# Nanobody substitutions against CheC

The target is CheC, a chemotaxis protein annotated as an inhibitor of MCP methylation, though the sequence may cover only one domain.

Target sequence: MTLMVDIRKLSFINEMAKVGTNGVADNMTKLTGQDAQMEVMKTNFIDVDDLDSQLEPGKRVGVRVRLLNPPHGHILILFPEESAKKITAIMLNDVVDDMSDVSGKMARSAVEEMGNMMASGFIDGWADVMGRMIDTAAPQLVYAPGEEIVTRTAGLGNDDLALFFDSDLTVPSYQIEAEIYAFPDLEEFVELVNGIDVQPA

Starting nanobody: QVQLQESGGGLVQAGGSLRLSCAASAALSDIAIVGWYRQAPGKERAAAAAANALGGAKAADSVKGRFTISRDNAKNTVYLQMNSLKPEDTAVYYCAALTVDFDFDLYWGQGTQVTVSS

Predicted structure:
Amino acid sequence: MTLMVDIRKLSFINEMAKVGTNGVADNMTKLTGQDAQMEVMKTNFIDVDDLDSQLEPGKRVGVRVRLLNPPHGHILILFPEESAKKITAIMLNDVVDDMSDVSGKMARSAVEEMGNMMASGFIDGWADVMGRMIDTAAPQLVYAPGEEIVTRTAGLGNDDLALFFDSDLTVPSYQIEAEIYAFPDLEEFVELVNGIDVQPA
Amino acid sequence: QVQLQESGGGLVQAGGSLRLSCAASAALSDIAIVGWYRQAPGKERAAAAAANALGGAKAADSVKGRFTISRDNAKNTVYLQMNSLKPEDTAVYYCAALTVDFDFDLYWGQGTQVTVSS
């Protein structure tokens, strides 16, 4: 392992986690009109083979967003089925009176858009700190056991170790839950951190 | 795949009441939006009333105050209580459900005829 970070740069990593967290929570609050609660995302450095042992069981409706600029990587938003049902209702609320044109494609797009907007909050937070824009590919909707989605996403990296940020988000008034992950490319993230100009002691 | 079966339609005098039922083959807890839609002769299908997973319910302006949608999750059944019926409420009434699985599909019942005589 060559991931050695100057202790003076730990505050930068914490700032990246904080602005990402705040971005996700703020966008979820705007979209639902209800307060979203989320602890600051944890930074994890774990063997990919051990990742599934730390995940709650069950299928998830996932939205995966690929980052197209350094640090490359993925943002992953996972909804339990109960939460995806409520997200669909929120996003399609205005179309309830005109369901003659509603389709499963529209429902899928609604969940994709919610996850994409949450990911955009994270990405905007990071872009502000980095001083540049971060472009993304179109979101991808996935439906599988959450451990499968997360381990497959972590496995898109080139290392047998995963670096990721994660937290749980809730919207208590609607009893909505989501699991949020960010998987930046390990080498590129280390270079970003090591390239940051530190304050003089 | 969800199957929906409507019942309770029929002939009723103006001012009367009917209660439509829609039995679902899947748990209502798996349904994001469920509703009743109607098609009058020569008209396009239009919403009568719908309910979502957040407890919200809406009725079309033309039936507001007269039609009430409700759900019985234990029986996997959706109801439409129709009061103060008018001849213009004559239509085929369809139950529809939008599910939350990978397909996110909208399913329709076969419809039940409601005829309101003067």

The site on CheC comprises a helical stretch from E81 to D97, a loop from M99 to S103, helix residues G104, A107, R108, V111 and Y174, and strand residues V61, L141 and Y143. Both chains are numbered sequentially, without an antibody scheme. All structures and binding effects described here are computed, not measured. The starting nanobody, which has no reliable modelled pose, is the first lead.

## Design 1

I31F+G56N+D101E+D103N ranks far better than the start and becomes the current lead. A defined pose appears, with a backbone hydrogen bond between binder N103 in CDR3 and target R108. Binder F31 grazes target K85, binder N56 makes no lasting contact, and binder E101 sits near the like-charged target E81. These modest contacts do not explain so large a gain.

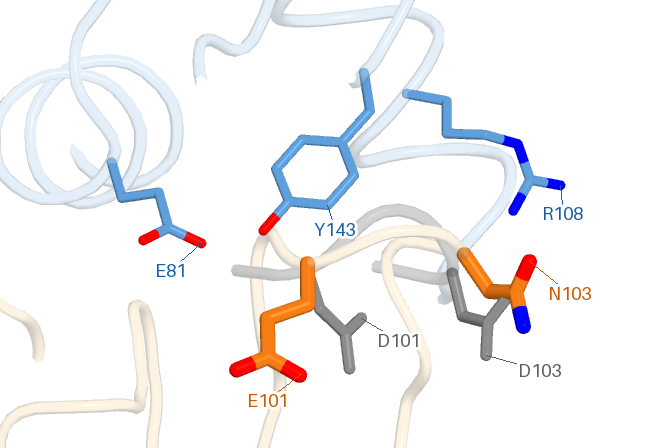
D101E and D103N with target E81, R108 and Y143; old side chains are gray, new ones orange and target residues blue. Throughout, dashed lines are the polar contacts of just the one model drawn; the description keeps to bonds found in a majority of the models.

## Design 2

L54K+F102W+F104D is predicted to be very harmful, leaving no dependable pose. In the current lead, binder L54 in CDR2 rests on target K86, A89, I90 and Y174, and binder F102 on target Y143. Binder F104 covers target V61, G104, A107, R108, V111 and L141. Placing charges on two largely nonpolar patches is a plausible cause.

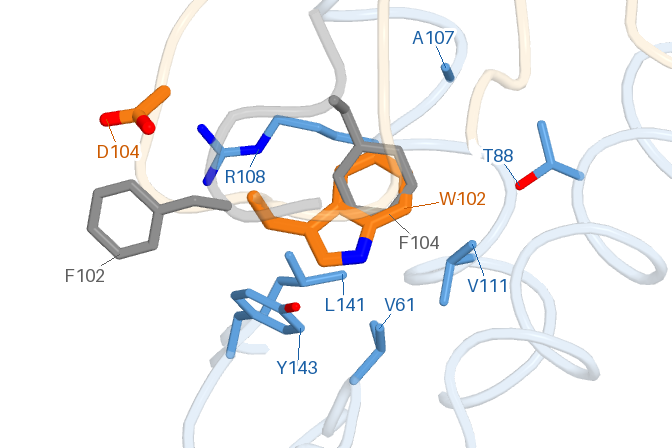
F102W and F104D with target V61, R108, V111, L141 and Y143.

## Design 3

By the score, D30Q+F31I+A32G is far inferior to the current lead, and its placement is uncertain. These CDR1 substitutions remove the charge that pairs binder D30 with target K85, the ring at 31, and the methyl that binder A32 sets against target K85 and T88. Any of these losses could matter.

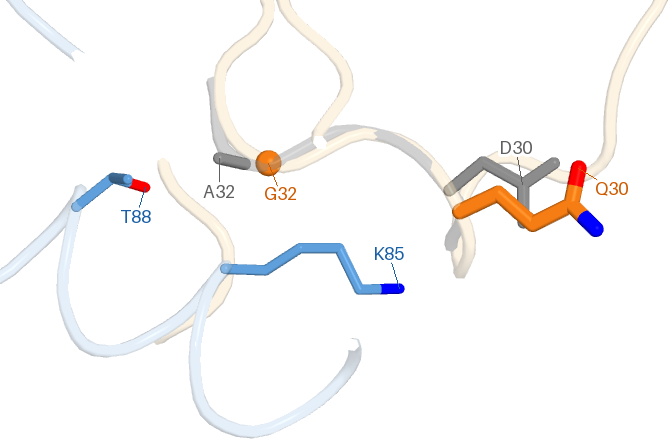
A32G and D30Q with target K85 and T88.

## Design 4

L98T+E101G+N103F+F104T ranks far worse, with no clear binding mode. Binder L98 had touched target A107, and binder F104 had covered the adjoining patch. Small, polar threonines probably replace that nonpolar surface poorly, although the changes near target E81 and R108 may contribute.

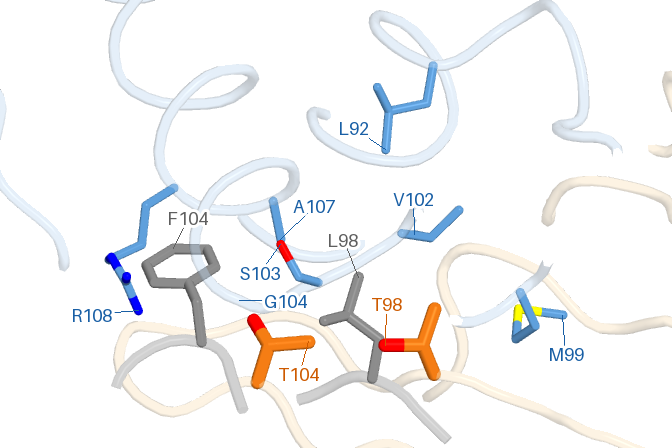
F104T and L98T with target L92, V102, A107 and R108.

## Design 5

A53I+F102Y is predicted to bind more tightly and becomes the current lead. Binder I53 meets target K85 and K86 as alanine did, perhaps covering more of their aliphatic stems. Binder Y102 touches target Y143 more lightly than phenylalanine did, and binder F104 loses target G104. Neither substitution can be credited alone.

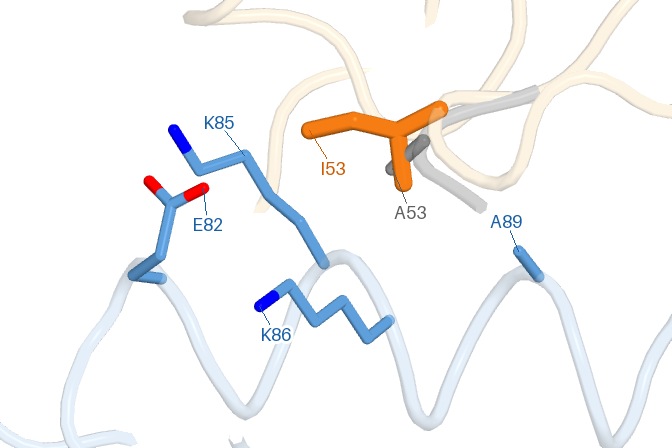
A53I with target E82, K85, K86 and A89.

## Design 6

F31V+N52S+N103D is predicted to be strongly harmful. Binder D103 forms a salt bridge with target R108, replacing asparagine's packing and backbone hydrogen bond, and binder D30 pairs with target K85. However, binder V31 leaves target K85, binder S52 only brushes target A89, and CDR3 loses packing on target V61 and Y143. The salt bridges apparently cannot offset the looser fit.

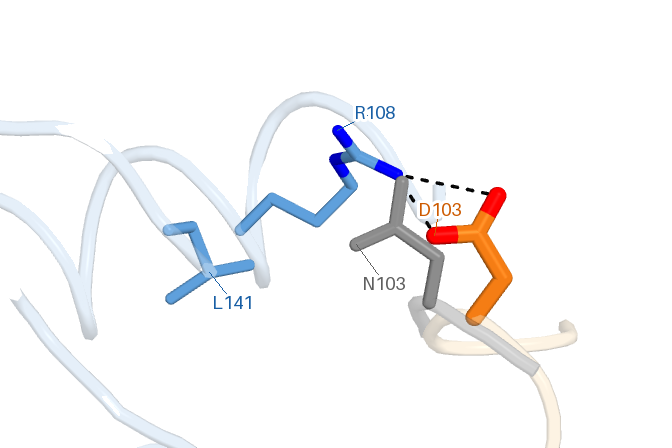
N103D with target R108 and L141.

## Design 7

D30E+N52I+N103Y+F104M ranks much worse and yields no trustworthy pose. Isoleucine alters binder 52's contact surface for target A89, tyrosine adds bulk beside target R108, and flexible methionine replaces the flat ring at 104. The damage cannot be assigned among the substitutions.

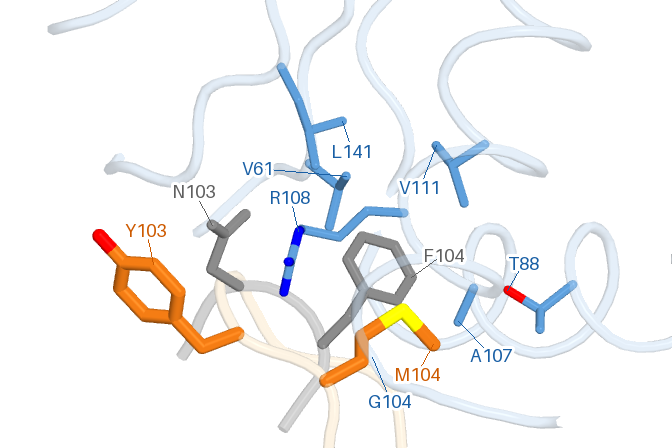
F104M and N103Y with target V61, R108, V111 and L141.

## Design 8

I33W+A59F+F104L is predicted to bind far more weakly. Binder W33 extends isoleucine's contact with target L92 to A89, N93 and M99, while binder F59 loses alanine's light touch on target M99. Binder L104 keeps most of the ring's partners but misses target V61. A broader contact at 33 does not rescue the combination.

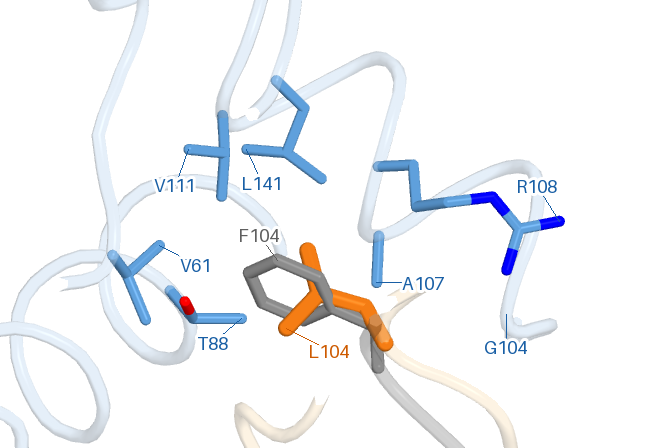
F104L with target V61, A107, R108, V111 and L141.

## Design 9

A32L+N56S+L106I is greatly inferior by the score, and the pose becomes unreliable. Binder A32 fits against target K85 and T88, where leucine may be too large. Binder 106, which lay on target V102 and S103, also changes shape, and binder N56 had only skimmed target N93.

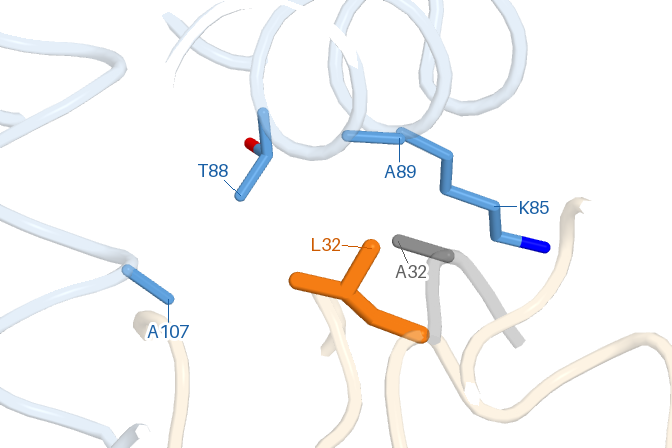
A32L with target K85, T88, A89 and A107.

## Design 10

S29G+D105S is predicted to be harmless, ranking about level with the current lead, and is not kept. Binder 29 retains its backbone hydrogen bond to target K85, which evidently needs no serine side chain. Binder 105 has no stable target contact as either residue.

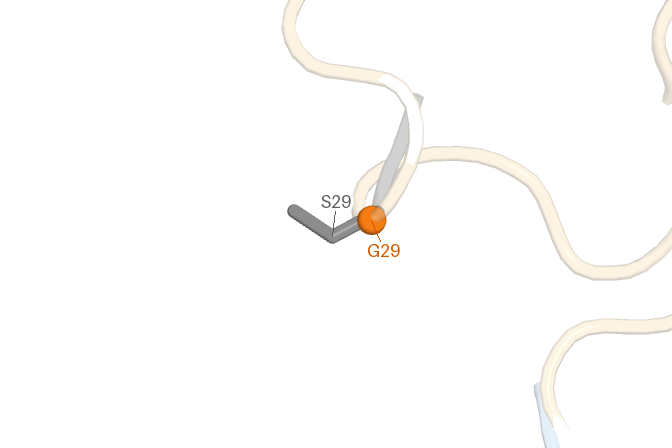
S29G, with no target residue near enough to draw.

## Design 11

L54E+L98F+N103Q+F104L ranks far below the current lead, with no settled pose. Glutamate puts a charge where binder L54 met target A89 and I90, a likely cost despite nearby target K86. Binder 98 grows beside target A107, 103 lengthens beside target R108, and 104 loses its ring.

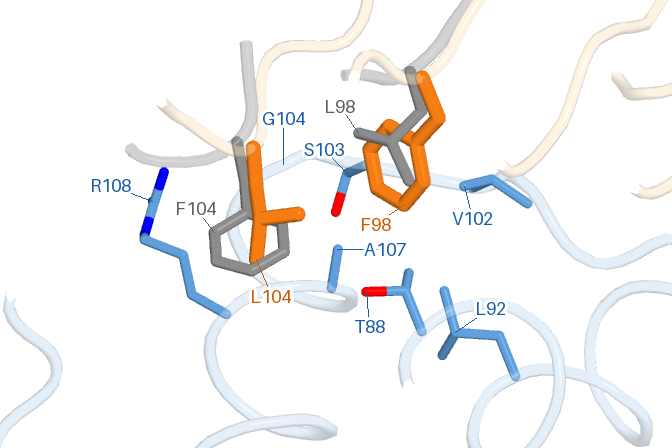
F104L and L98F laid onto the earlier design's pose, with target L92, V102, A107 and R108.

## Design 12

F31D+N56D is expected to bind much more weakly, and no convincing pose emerges. Binder F31 and N56 only graze target K85 and N93, respectively, so lost contacts explain little. The added negative charges may suit this acid-rich target poorly, or the ring may support the shape of CDR1.

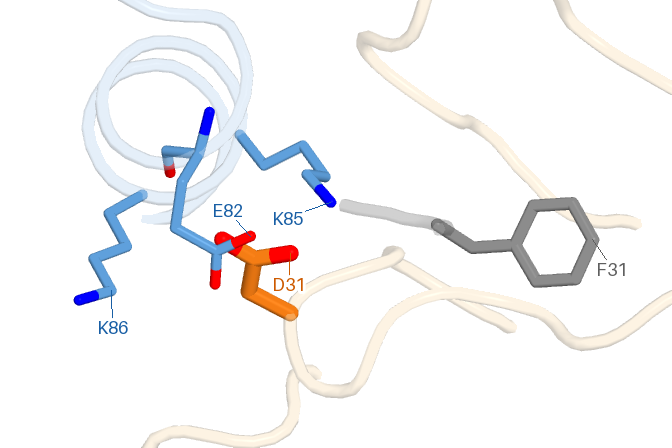
F31D laid onto the earlier design's pose, with target E82, K85 and K86.

## Design 13

F31I+F104L is far inferior by the score. Binder I31 loses touch with target K85. Binder L104 holds target A107 and R108 but gives up V61, V111 and L141, and binder E101 leaves target Y143. Both substitutions remain hydrophobic, which suggests that aromatic shape or reach matters at one or both positions.

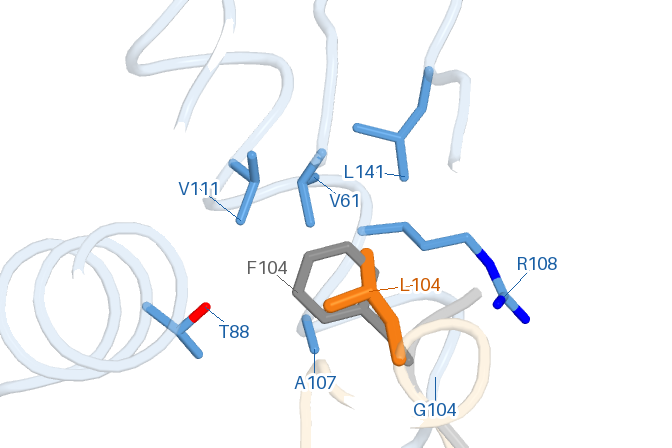
F104L with target V61, A107, R108, V111 and L141.

## Design 14

I33L+N52D+L54P is predicted to do severe harm. Binder P54 retains only a faint contact with target A89, abandoning K86, I90 and Y174. Binder D52 leaves target A89, binder L33 loosens on target L92, and binder I53 shifts from target K85 and K86 to A89. CDR2 appears to lose its seat on the helix.

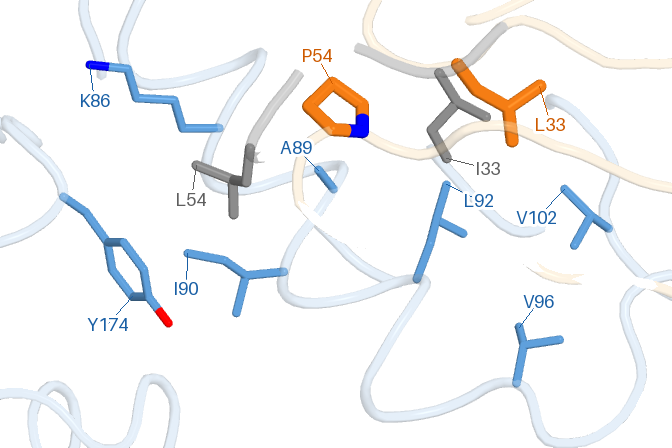
L54P and I33L with target K86, A89, I90, L92 and Y174.

## Design 15

L54I+A59R+N103K+F104I ranks worse. Binder I54 keeps leucine's partners except target A89, and binder R59 loses the slight contact with target M99. Binder K103 brings a like charge near target R108, while binder I104 misses target V61 and L141. Target R108 gains a backbone hydrogen bond with binder I104 and a salt bridge with binder D105, seemingly too little to compensate.

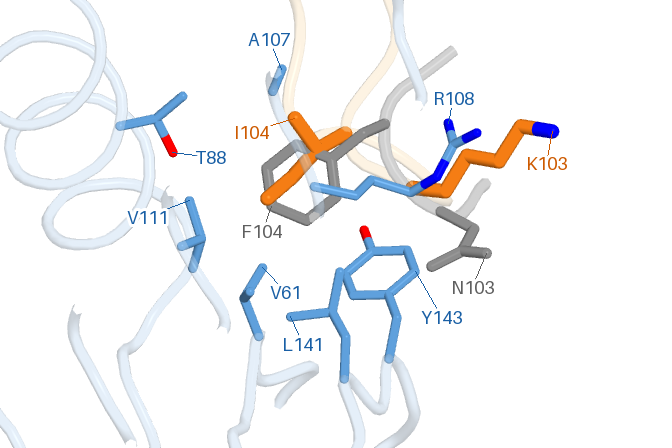
F104I and N103K with target V61, R108, V111 and L141.

## Design 16

D30G+N103S+F104Y ranks about the same, so the current lead stays. Binder Y104 preserves the phenylalanine contacts and adds a hydrogen bond to target T88. Binder S103 loses the hydrogen bond to target R108, and binder 30 still just brushes target K85. An aromatic ring at 104 appears sufficient, though gains and losses may cancel.

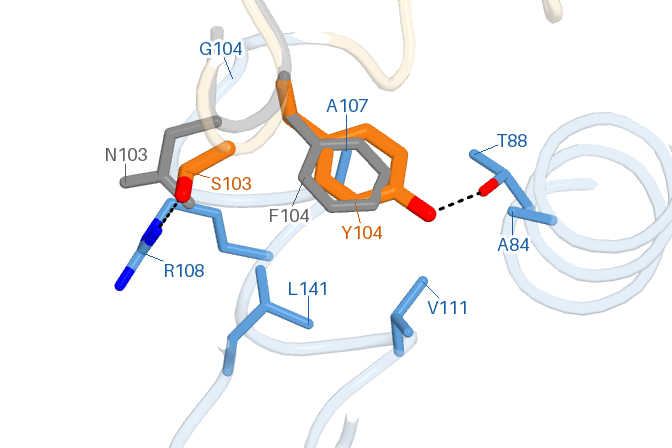
F104Y and N103S with target T88, R108, V111 and L141.

## Design 17

F31Y+L98M+E101G is predicted to be roughly neutral and is not carried forward. Binder Y31 grazes target K85 as before, and binder M98 reaches target S103 as well as A107. Binder G101 removes the like charge near target E81 but loosens on target Y143. Binder Y102 gains a hydrogen bond to target R108, while binder F104 loses target V61.

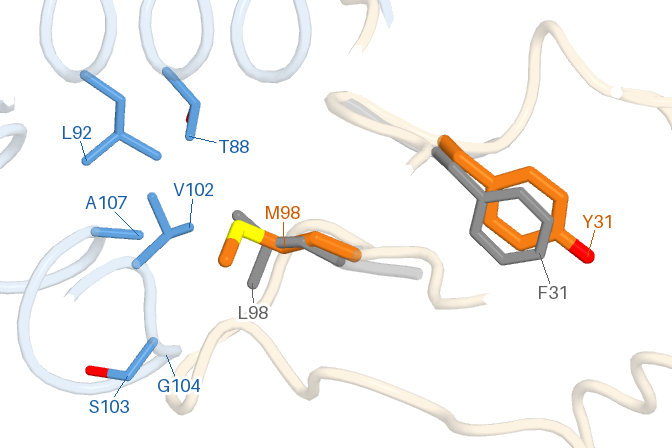
L98M and F31Y with target T88, L92, S103 and A107.

## Design 18

S29G+D105S+L106G is superior by the score and becomes the current lead. Design 10 shares the first two substitutions and is neutral, so L106G makes the difference in this background. Binder G29 keeps its hydrogen bond, and binder S105 now brushes target G104. Glycine at 106 touches target V102 and S103 less than leucine did, but binder A96 and L98 now pack against target V102, and framework A47 reaches target D97. Removing bulk may let the target loop settle closer.

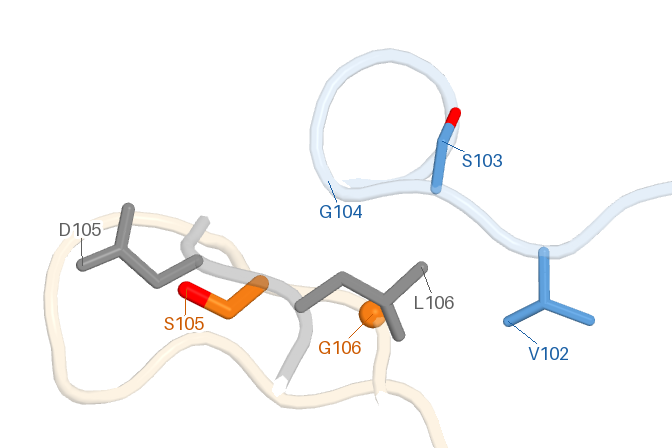
L106G and D105S with target V102, S103 and G104.

## The final design and the target's preferences

Design 18 is the best overall, ranking far above the start with a confidently modelled interface. It carries S29G+I31F+A53I+G56N+D101E+F102Y+D103N+D105S+L106G.

Final sequence: QVQLQESGGGLVQAGGSLRLSCAASAALGDFAIVGWYRQAPGKERAAAAAANILGNAKAADSVKGRFTISRDNAKNTVYLQMNSLKPEDTAVYYCAALTVEYNFSGYWGQGTQVTVSS

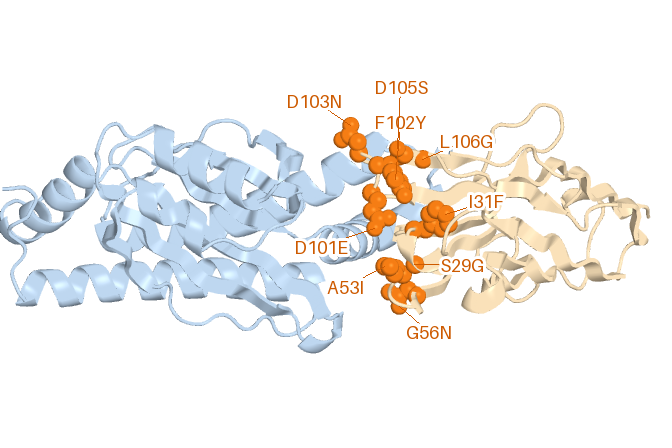
The whole final complex, with the target pale blue, the binder pale orange and side chains that differ from the start as orange spheres.

The predictions favor an aromatic residue, F or Y, at binder 104, spanning target V61, A107, R108, V111 and L141. They favor leucine at binder 54 against target K86, A89, I90 and Y174, supported by N52 and I53. Along the same target helix, the preferred binder has a small A32, I33 against target L92, and a ring at 31, whose role the contacts leave unexplained.

Target V102 is best accommodated by glycine at binder 106, with binder Y37, A96, L98 and W108 around it. Neutral asparagine or serine suits binder 103. In the final model, binder K58 pairs with target D94, and binder E101 with target K85 despite nearby target E81.

The predictions argue against charge or proline at binder 54, non-aromatic residues at 31 and 104, and charge or bulk at 103. These preferences are inferred from combined substitutions, but they consistently favor well-fitted packing over added salt bridges.